# Minibinder edits against a Polaribacter HTH cro/C1-type protein

The target was an HTH cro/C1-type domain-containing protein from Polaribacter, and the sequence used may represent just one domain of it.

Target sequence: MLEKNTIEKPQELSDKVLKKIVERRQELGISQTDLAIKLSMTTSGYFKVEKGESKLDLIRLFEIAEFLNIDAKELF

Starting binder, an 87-residue minibinder: SYLEKMSLEELREEFEKTYKELMEVIEEREKKIIEEGESEEKLKIVRRYKNLGKFIYYSYERHKDDKKSIIISINFLREYIEELKNQ

Predicted structure:
């Protein structure tokens, strides 16, 4: 009966967040290249983040949210 | 701050303690929203803190040997505790 501590799969949380990031970026008309520049990444590197092929860490999450002018909590 | 003077093991303990506090604050807030019949939107907002807190915990698990990363994570958790108390 320790189900309150069953941690949602990291990928499930990440996929949900990534979907909202893509939606917000598209709403603002911001390109993947624009975000890649903000994050000091190549465009292909950022593309892999959005596809879930590269890990989205905490610091990067907040940098993306700042650039997209959204509170990071709204991505969850 | 005091966190910068802590050992790696002390930081891990502080993180676990702070995470537990955040989850307790969230659960208490959820209960009050439900008991007082407050809006579903308020409940949804509080649960965003819960999901973000879990995301922070997962990130912490991946960076347990990085003092700077742990300190940053603790500070985010503390900020969210204060935000929830001020709602």
């Amino acid at each position: 009966m320790l189900e309150k501590n069953t941690i949602e799969k990291p990928q499930e949380l990440s996929d949900k967040v990534l979907k909202k990031i893509v939606e917000r970026r598209q709403e603002l008309g911001i390109s993947q290249t624009d975000l890649a520049i903000k994050l000091s990444m190549t465009t292909s590197g950022y593309f892999k983040v959005e596809k879930g092929e590269s890990k989205l860490d905490l610091i990067r999450l907040f940098e993306i949210a700042e650039f997209l002018n959204i509170d990071a909590k709204e991505l969850f | 701050s005091y966190l910068e003077k802590m050992s790696l093991e002390e930081l891990r303990e502080e993180f676990e303690k702070t995470y537990k506090e955040l989850m307790e604050v969230i659960e208490e807030r959820e209960k009050k929203i439900i008991e007082e019949g407050e809006s579903e939107e308020k409940l949804k907002i509080v649960r965003r803190y819960k999901n973000l807190g879990k995301f922070i915990y997962y990130s912490y698990e991946r960076h347990k040997d990085d003092k700077k990363s742990i300190i940053i994570s603790i500070n985010f958790l503390r900020e969210y505790i204060e935000e929830l108390k001020n709602q």

The site on the target combined a hydrophobic patch (L13, L56, L58, L61, F62 and F76), charged neighbors such as K55 and K73, and an N-terminal stretch including I7, E8, K9 and P10. The starting binder faced it with helices 2 and 3. All structures and binding outcomes here were computed, not measured.

Each design was made from the best one so far, called the working design, and compared with it. All edits were to the binder.

## Design 1: I45E, R48Q

The binder bearing I45E and R48Q was predicted to outperform the starting design. On helix 2, I45 had made no lasting contact, whereas E45 lay against target K73. Q48 kept the arginine's contacts with target K73 and F76 but left E74. On helix 3, binder Y80 gained contact with target F62, while binder E83 lost its salt bridge to target K73.

Adding an acid and removing a positive charge beside a lysine plausibly helped, though the effects could not be separated. Both edits entered the working design.

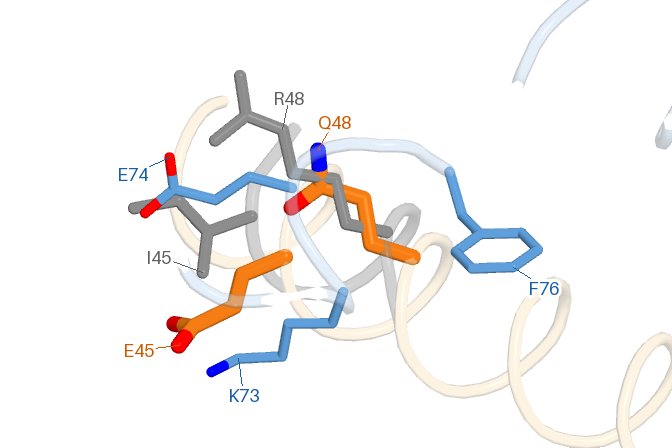
R48Q and I45E with target K73, E74 and F76; in close-ups, old side chains are gray, new ones orange and target residues blue. In every panel, a dashed line is a polar contact in that particular model; the description keeps to bonds found in a majority of the models.

## Design 2: H63R, S73V, Y80D

Benchmarked against the working design, the H63R/S73V/Y80D variant ranked lower for predicted binding. R63, in a loop, found no steady partner, and V73 only grazed target L58, as the serine had. D80 traded the tyrosine's packing on target F62 for a salt bridge to target K73, which binder E83 also regained.

Binder Y58 meanwhile lost its hold on target L13 and the E8 backbone. The salt bridges apparently did not make up for the losses, and the edits were dropped.

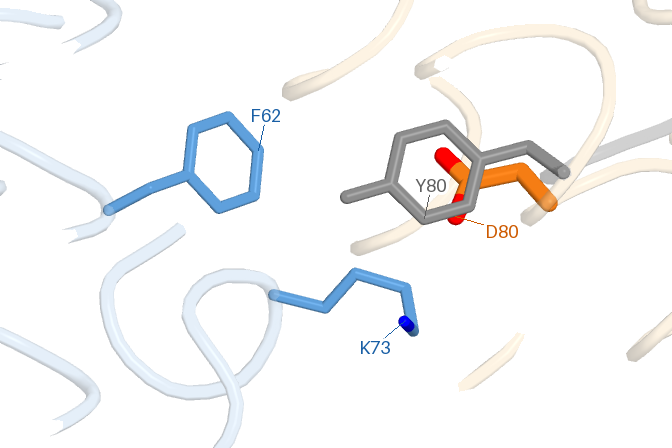
Y80D with target F62 and K73.

## Design 3: Q48D, S59M

The Q48D/S59M variant showed greatly reduced predicted binding. On helix 2, Q48 had rested on target K73 and F76, and S59 had just brushed target L58. The variant could not be docked reliably, so its contacts offered no explanation. A charge near the target's phenylalanine or crowding by methionine were both possible causes. Neither edit was kept.

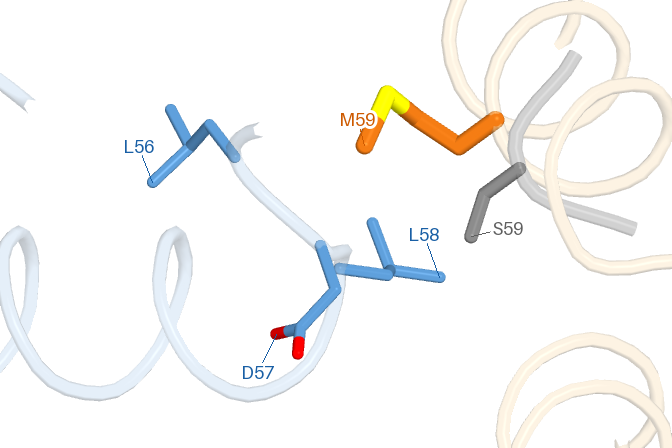
S59M with target L56, D57 and L58.

## Design 4: K54L, F76Y

As a result of K54L and F76Y, predicted affinity toward the target rose. K54, on helix 2, had formed a salt bridge with target E8; leucine gave that up and packed against target I7 and L13. On helix 3, Y76 covered target L58 and F62 just as the phenylalanine had.

The changed contacts suggested that hydrophobic packing suited position 54 better than an exposed ion pair, although the new hydroxyl at 76 may also have contributed. Both edits were carried forward.

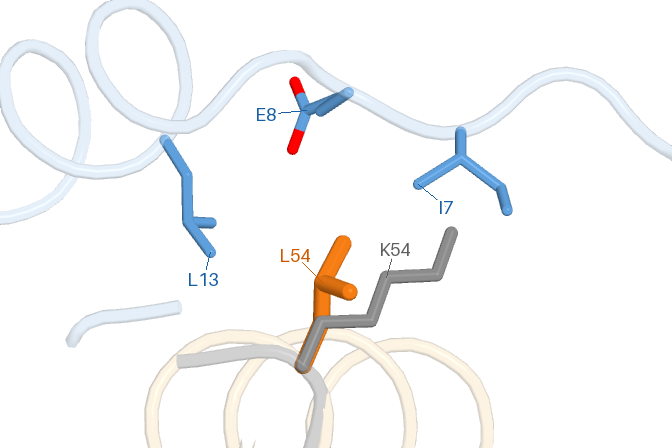
K54L with target I7, E8 and L13.

## Design 5: K50R, Y58M, K68A

With K50R, Y58M and K68A, the complex was expected to form less readily. Position 50 merely shifted a glancing contact from target N5 to T6, and position 68 had no steady partner either way.

Y58, on helix 2, had hydrogen-bonded to the target E8 backbone while lying against K9, P10 and L13. Methionine, with no ring or hydroxyl, kept only target P10, making it the likeliest cause. The working design stayed as it was.

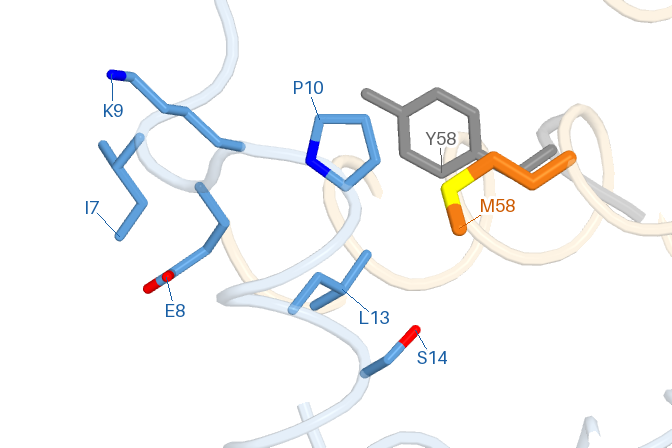
Y58M with target I7, E8, K9, P10, L13 and S14.

## Design 6: N51S, Y80H, E83Y

Of the working design and the N51S/Y80H/E83Y variant, the better predicted binder was the variant. On helix 2, S51 gave up the asparagine's contact with target L13, stayed on target F76 and hydrogen-bonded to target E8. On helix 3, H80 only skimmed target F62, and Y83 had no lasting contact.

Binder L52 now reached target F62, and binder L54 reached target E8. Smaller side chains at 51 and 80 may have let helix 2 settle closer. All three edits joined the working design.

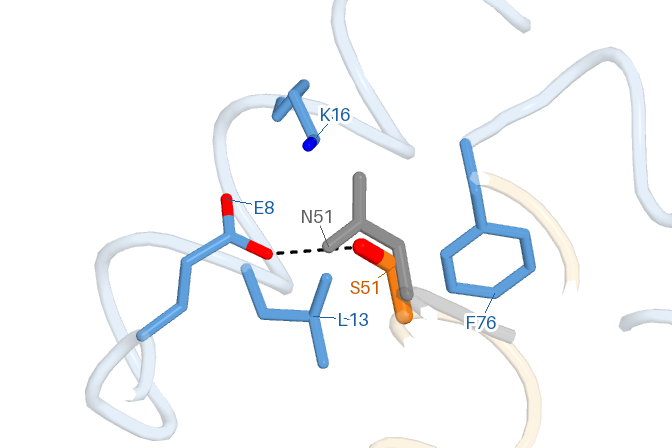
N51S with target E8, L13, K16 and F76.

## Design 7: L54K, R62F

The binder bearing L54K and R62F was predicted to fall far short of the working design. L54 had packed on target I7, E8 and L13, but lysine hardly touched L13 and did not recover its earlier salt bridge. F62, on the binder's helix 2, leaned on target K55, which the arginine had only grazed.

Binder Y58 also lost its hydrogen bond and its packing on target K9 and L13, suggesting that L54 helped hold the target's N-terminal stretch in place. The edits were discarded.

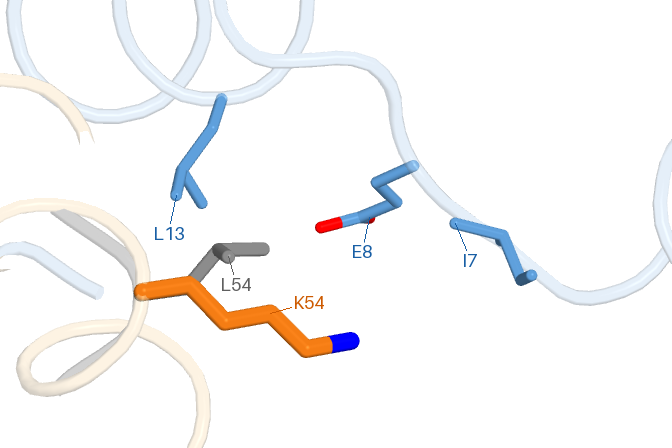
L54K with target I7, E8 and L13.

## Design 8: R47N, L54F, Y58N

Against the working design, the R47N/L54F/Y58N variant ranked far lower for predicted binding. N47 lost the arginine's contact with target K4, F54 kept only target I7, and the short N58 kept only target P10, without the backbone hydrogen bond. Binder L52 also left target F62.

All three edits thinned helix 2's contact with the target's N-terminal region, so none could be singled out. None was retained.

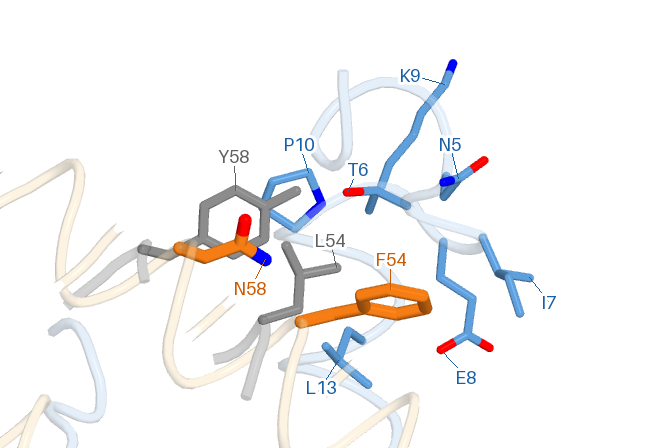
Y58N and L54F with target N5, T6, I7, E8, K9, P10 and L13.

## Design 9: Q48S, L54Y

The Q48S/L54Y variant showed sharply reduced binding in the model. S48 touched target F76 instead of K73, and Y54 held target I7 but not E8 or L13, perhaps because a flat ring fitted poorly where the branched leucine had sat.

Binder E45 lost a salt bridge to target K73, and binder L52 left target F62. New hydrogen bonds from binder S59 and R62 to the target backbone at L58 and L56 evidently did not compensate. The edits were set aside.

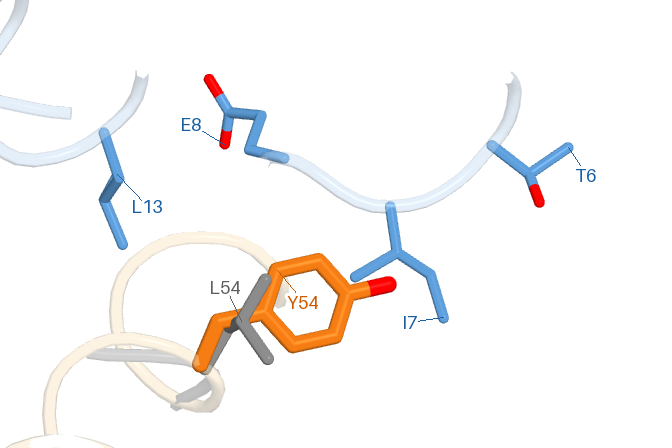
L54Y with target T6, I7, E8 and L13.

## Design 10: E30R, S51N, H80Y

With E30R, S51N and H80Y, predicted affinity fell. Position 30, on helix 1, made no steady contact before or after. N51 regained target L13 but lost the hydrogen bond to target E8, and Y80 returned to target F62.

The contacts that binder L52 and L54 had gained in design 6 disappeared. This reversal supported a role for S51 and H80 without distinguishing between them, and both stayed in the working design, as did E30.

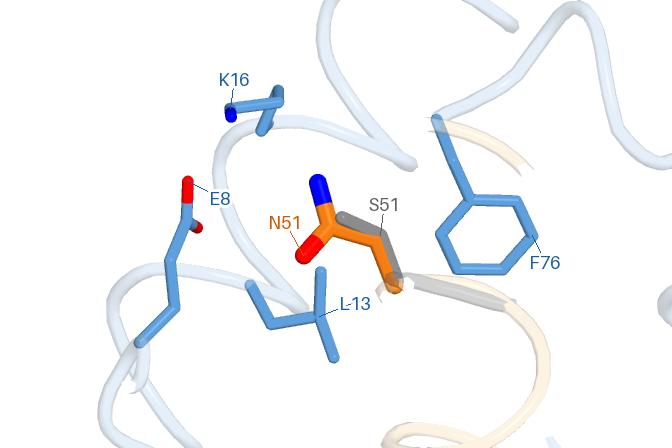
S51N with target E8, L13, K16 and F76.

## Design 11: L52G, F55Y

After L52G and F55Y, the complex was predicted to form far less readily. These helix 2 residues had filled the middle of the interface: L52 on target F62, A72, K73 and F76, and F55 on target L13, L56, L58, L61 and F76.

No dependable pose emerged. Glycine removes packing and tends to weaken helices, while tyrosine would bring a hydroxyl into nonpolar surroundings, so either could have been responsible. Both were rejected.

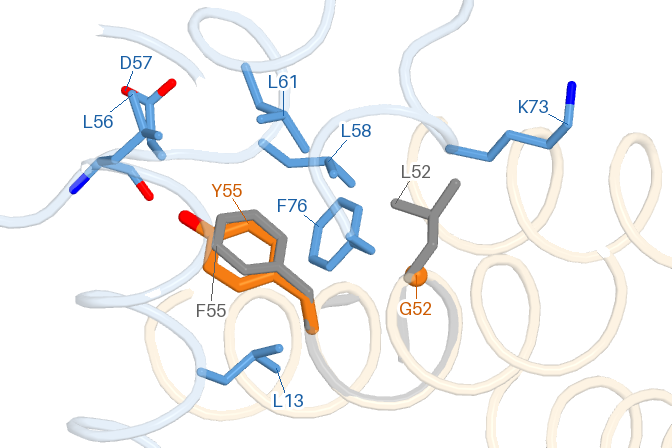
F55Y and L52G, with the variant laid onto the earlier design's pose, beside target L13, L56, D57, L58, L61, K73 and F76.

## Design 12: L54F, R62A

Between the working design and the L54F/R62A variant, the better modelled binder was the working design. F54 again kept target I7 while losing E8 and L13. A62 gave up the arginine's faint contacts with target K55, L56 and D57.

Binder H80 replaced L52 against target F62, and binder Y58 left target K9. Since R62 had touched the target so lightly, the ring at 54 seemed the likelier cause. Neither edit was carried forward.

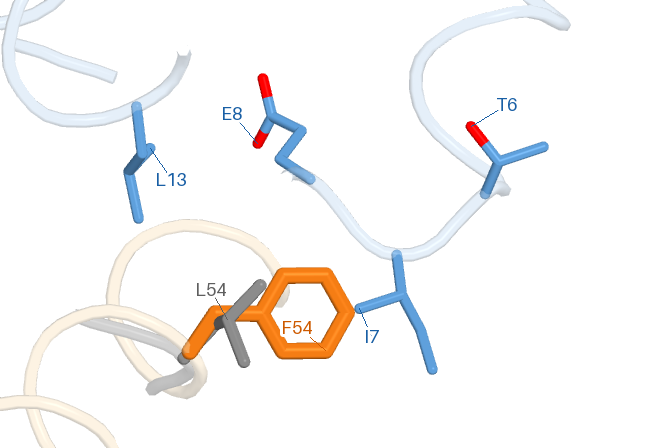
L54F with target T6, I7, E8 and L13.

## Design 13: Y49Q, F55L

The binder bearing Y49Q and F55L was predicted to underperform the working design by a wide margin. Y49, on helix 2, had lain against target K73, and F55 had spanned the hydrophobic patch. The variant's placement was too uncertain to read contacts from. Leucine may have been too small for the patch, although losing the ring beside target K73 could also have mattered. The edits were dropped.

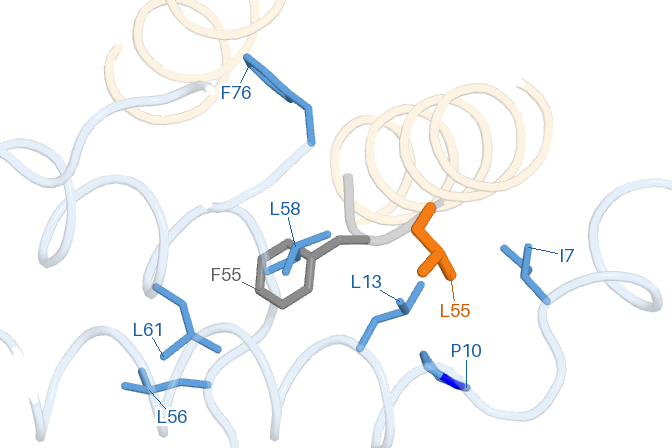
F55L with target I7, P10, L13, L56, L58, L61 and F76.

## Design 14: E45L, L54F, I56M

Compared with the working design, the E45L/L54F/I56M variant ranked much lower for computed binding. L45 still touched target K73 but could not form the salt bridge, and binder Q48 lost that lysine too. F54 lay on target T6 and I7, away from E8 and L13, while binder Y58 left target K9.

M56 added target F62 to the isoleucine's contact with L58, and binder S59 also settled on target L58. Those gains seemingly could not offset losses on both flanks, and the working design was unchanged.

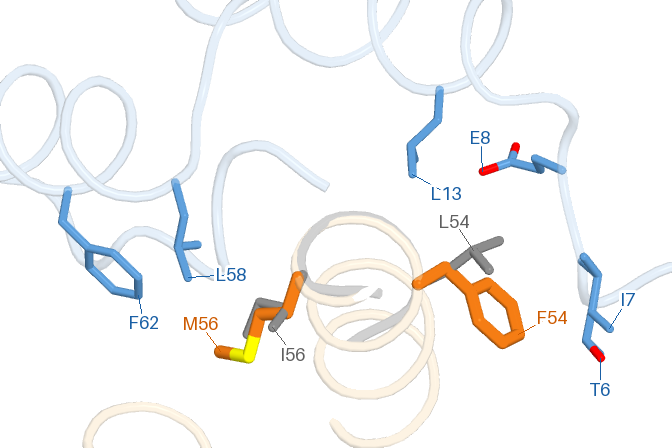
L54F and I56M with target T6, I7, E8, L13, L58 and F62.

## Design 15: L52F, Y58V

The L52F/Y58V variant showed much weaker predicted binding. F52 kept the leucine's partners and added target L61, but V58 retained only target P10 and lost the hydrogen bond. Binder L54 left target E8, and binder F55 exchanged target L13 for D57.

As in design 9, binder S59 and R62 bonded to the target backbone, hinting at a shifted helix. Losing the tyrosine probably hurt, and the bulkier F52 may have added to the cost. Neither edit was kept.

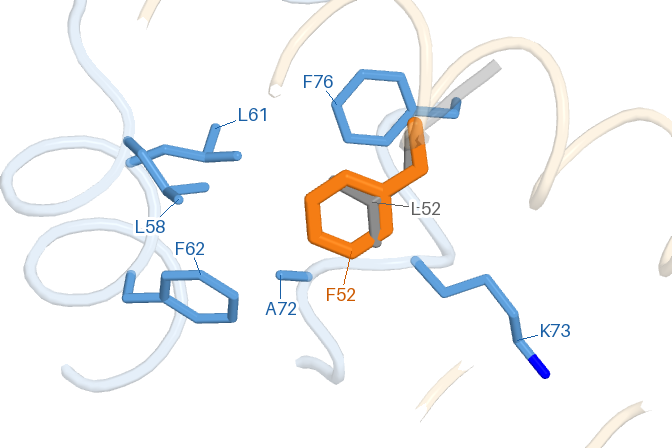
L52F with target L58, L61, F62, A72, K73 and F76.

## Design 16: Y2E, Y58M

As a result of Y2E and Y58M, the binder lost predicted affinity. Position 2, in a loop, had no steady contact in either form, making this the clearest test of Y58. Methionine again held only target P10, without the hydrogen bond.

Binder L54 and F55 lost target E8 and L13 respectively, while binder F55 and S59 gained contacts at target D57 and L58. The tyrosine thus appeared to anchor its neighbors as well. Both edits were discarded.

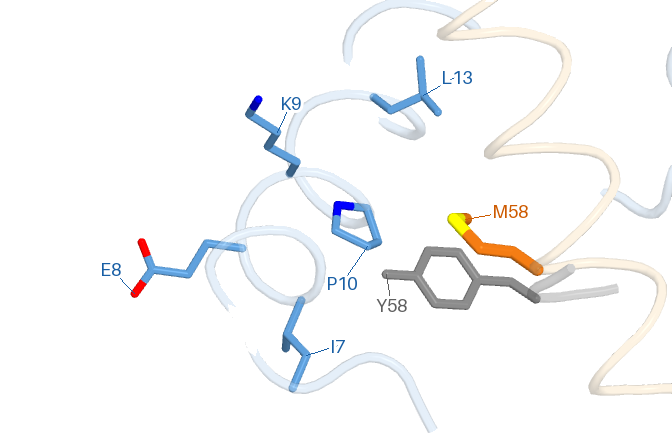
Y58M with target I7, E8, K9, P10 and L13.

## Design 17: L54K, R62L

With L54K and R62L, the complex was expected to form much less readily. K54 again only brushed target L13, and L62 rested on target K55. Binder Y58 lost its hydrogen bond and target K9, while binder F55 and S59 picked up contacts around target D57 and L58.

The resemblance to design 7 pointed to the lysine, though both designs also removed binder R62. The edits were not adopted.

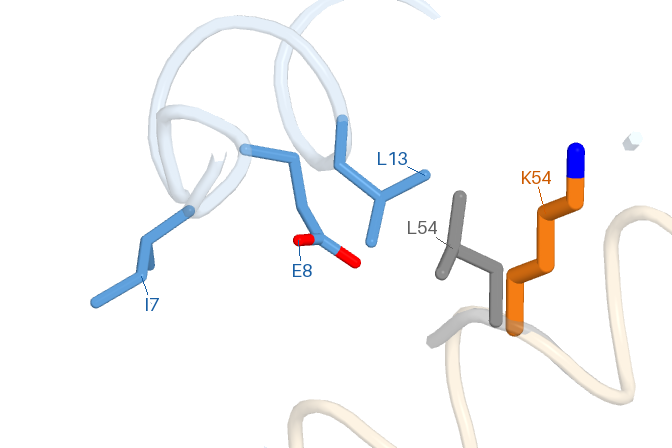
L54K with target I7, E8 and L13.

## Design 18: L52I, I72V

Of the working design and the L52I/I72V variant, the stronger predicted binder was the working design. I52 kept target K73 and F76 but lost F62 and A72, perhaps because isoleucine branches closer to the backbone. On helix 3, V72 touched target F62 in place of I59.

Binder E45 stopped packing on target K73, and binder L54 left target L13. The backbone hydrogen bonds from binder S59 and R62 reappeared, again without a net benefit. Both edits were dropped.

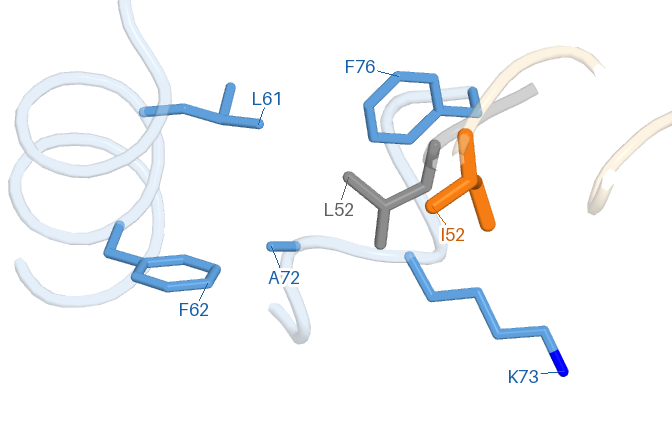
L52I with target L61, F62, A72, K73 and F76.

## Design 19: E45D, L54P

The binder bearing E45D and L54P was predicted to do far worse than the working design, and it yielded no trustworthy pose. E45 had paired with target K73, and L54 had packed on target I7, E8 and L13. Proline probably disrupted helix 2, and the shorter aspartate may have reached the lysine less easily. Neither edit was retained.

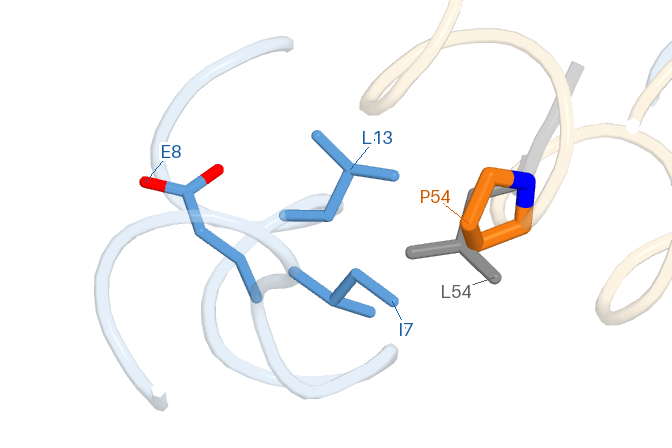
L54P with target I7, E8 and L13.

## The final design

The best overall was design 6, which carried I45E, R48Q, N51S, K54L, F76Y, Y80H and E83Y. Its predicted binding was far better than that of the starting binder, and its interface was modelled with confidence.

Final sequence: SYLEKMSLEELREEFEKTYKELMEVIEEREKKIIEEGESEEKLKEVRQYKSLGLFIYYSYERHKDDKKSIIISINYLREHIEYLKNQ

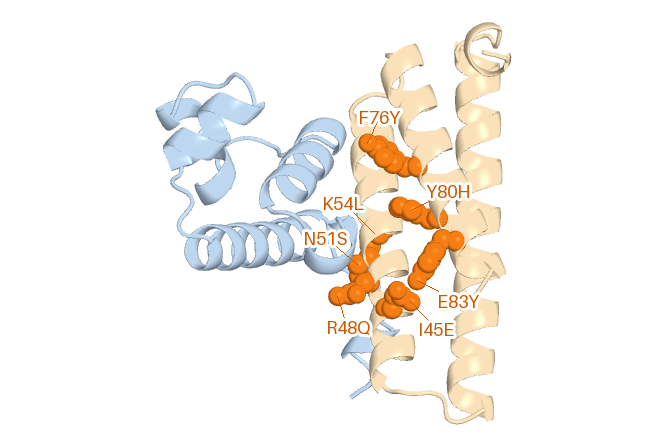
The whole final complex, with the target in pale blue, the binder in pale orange and side chains that differ from the start as orange spheres.

## What this target wants from a binder

Because edits came in groups, each position's preference remained an inference. The predictions favored an interface carried by helix 2, with binder L52 and F55 filling the hydrophobic patch. Binder I56, I72 and Y76 added nonpolar packing around target L58, I59 and F62.

Along the target's N-terminal stretch, they favored leucine at binder position 54 to bridge target I7 and L13, and tyrosine at 58 to supply both a ring and a backbone hydrogen bond. A small hydrogen-bonding serine suited position 51, in combination with histidine at 80. Around target K73, they favored glutamate at binder position 45, neutral glutamine at 48 and the tyrosine ring at 49.

The predictions disfavored designs with lysine, aromatics or proline at binder position 54, with methionine, asparagine or valine at 58, or with any of the replacements tried at 52 and 55. Extra salt bridges or hydrogen bonds elsewhere did not rescue designs that loosened this packing.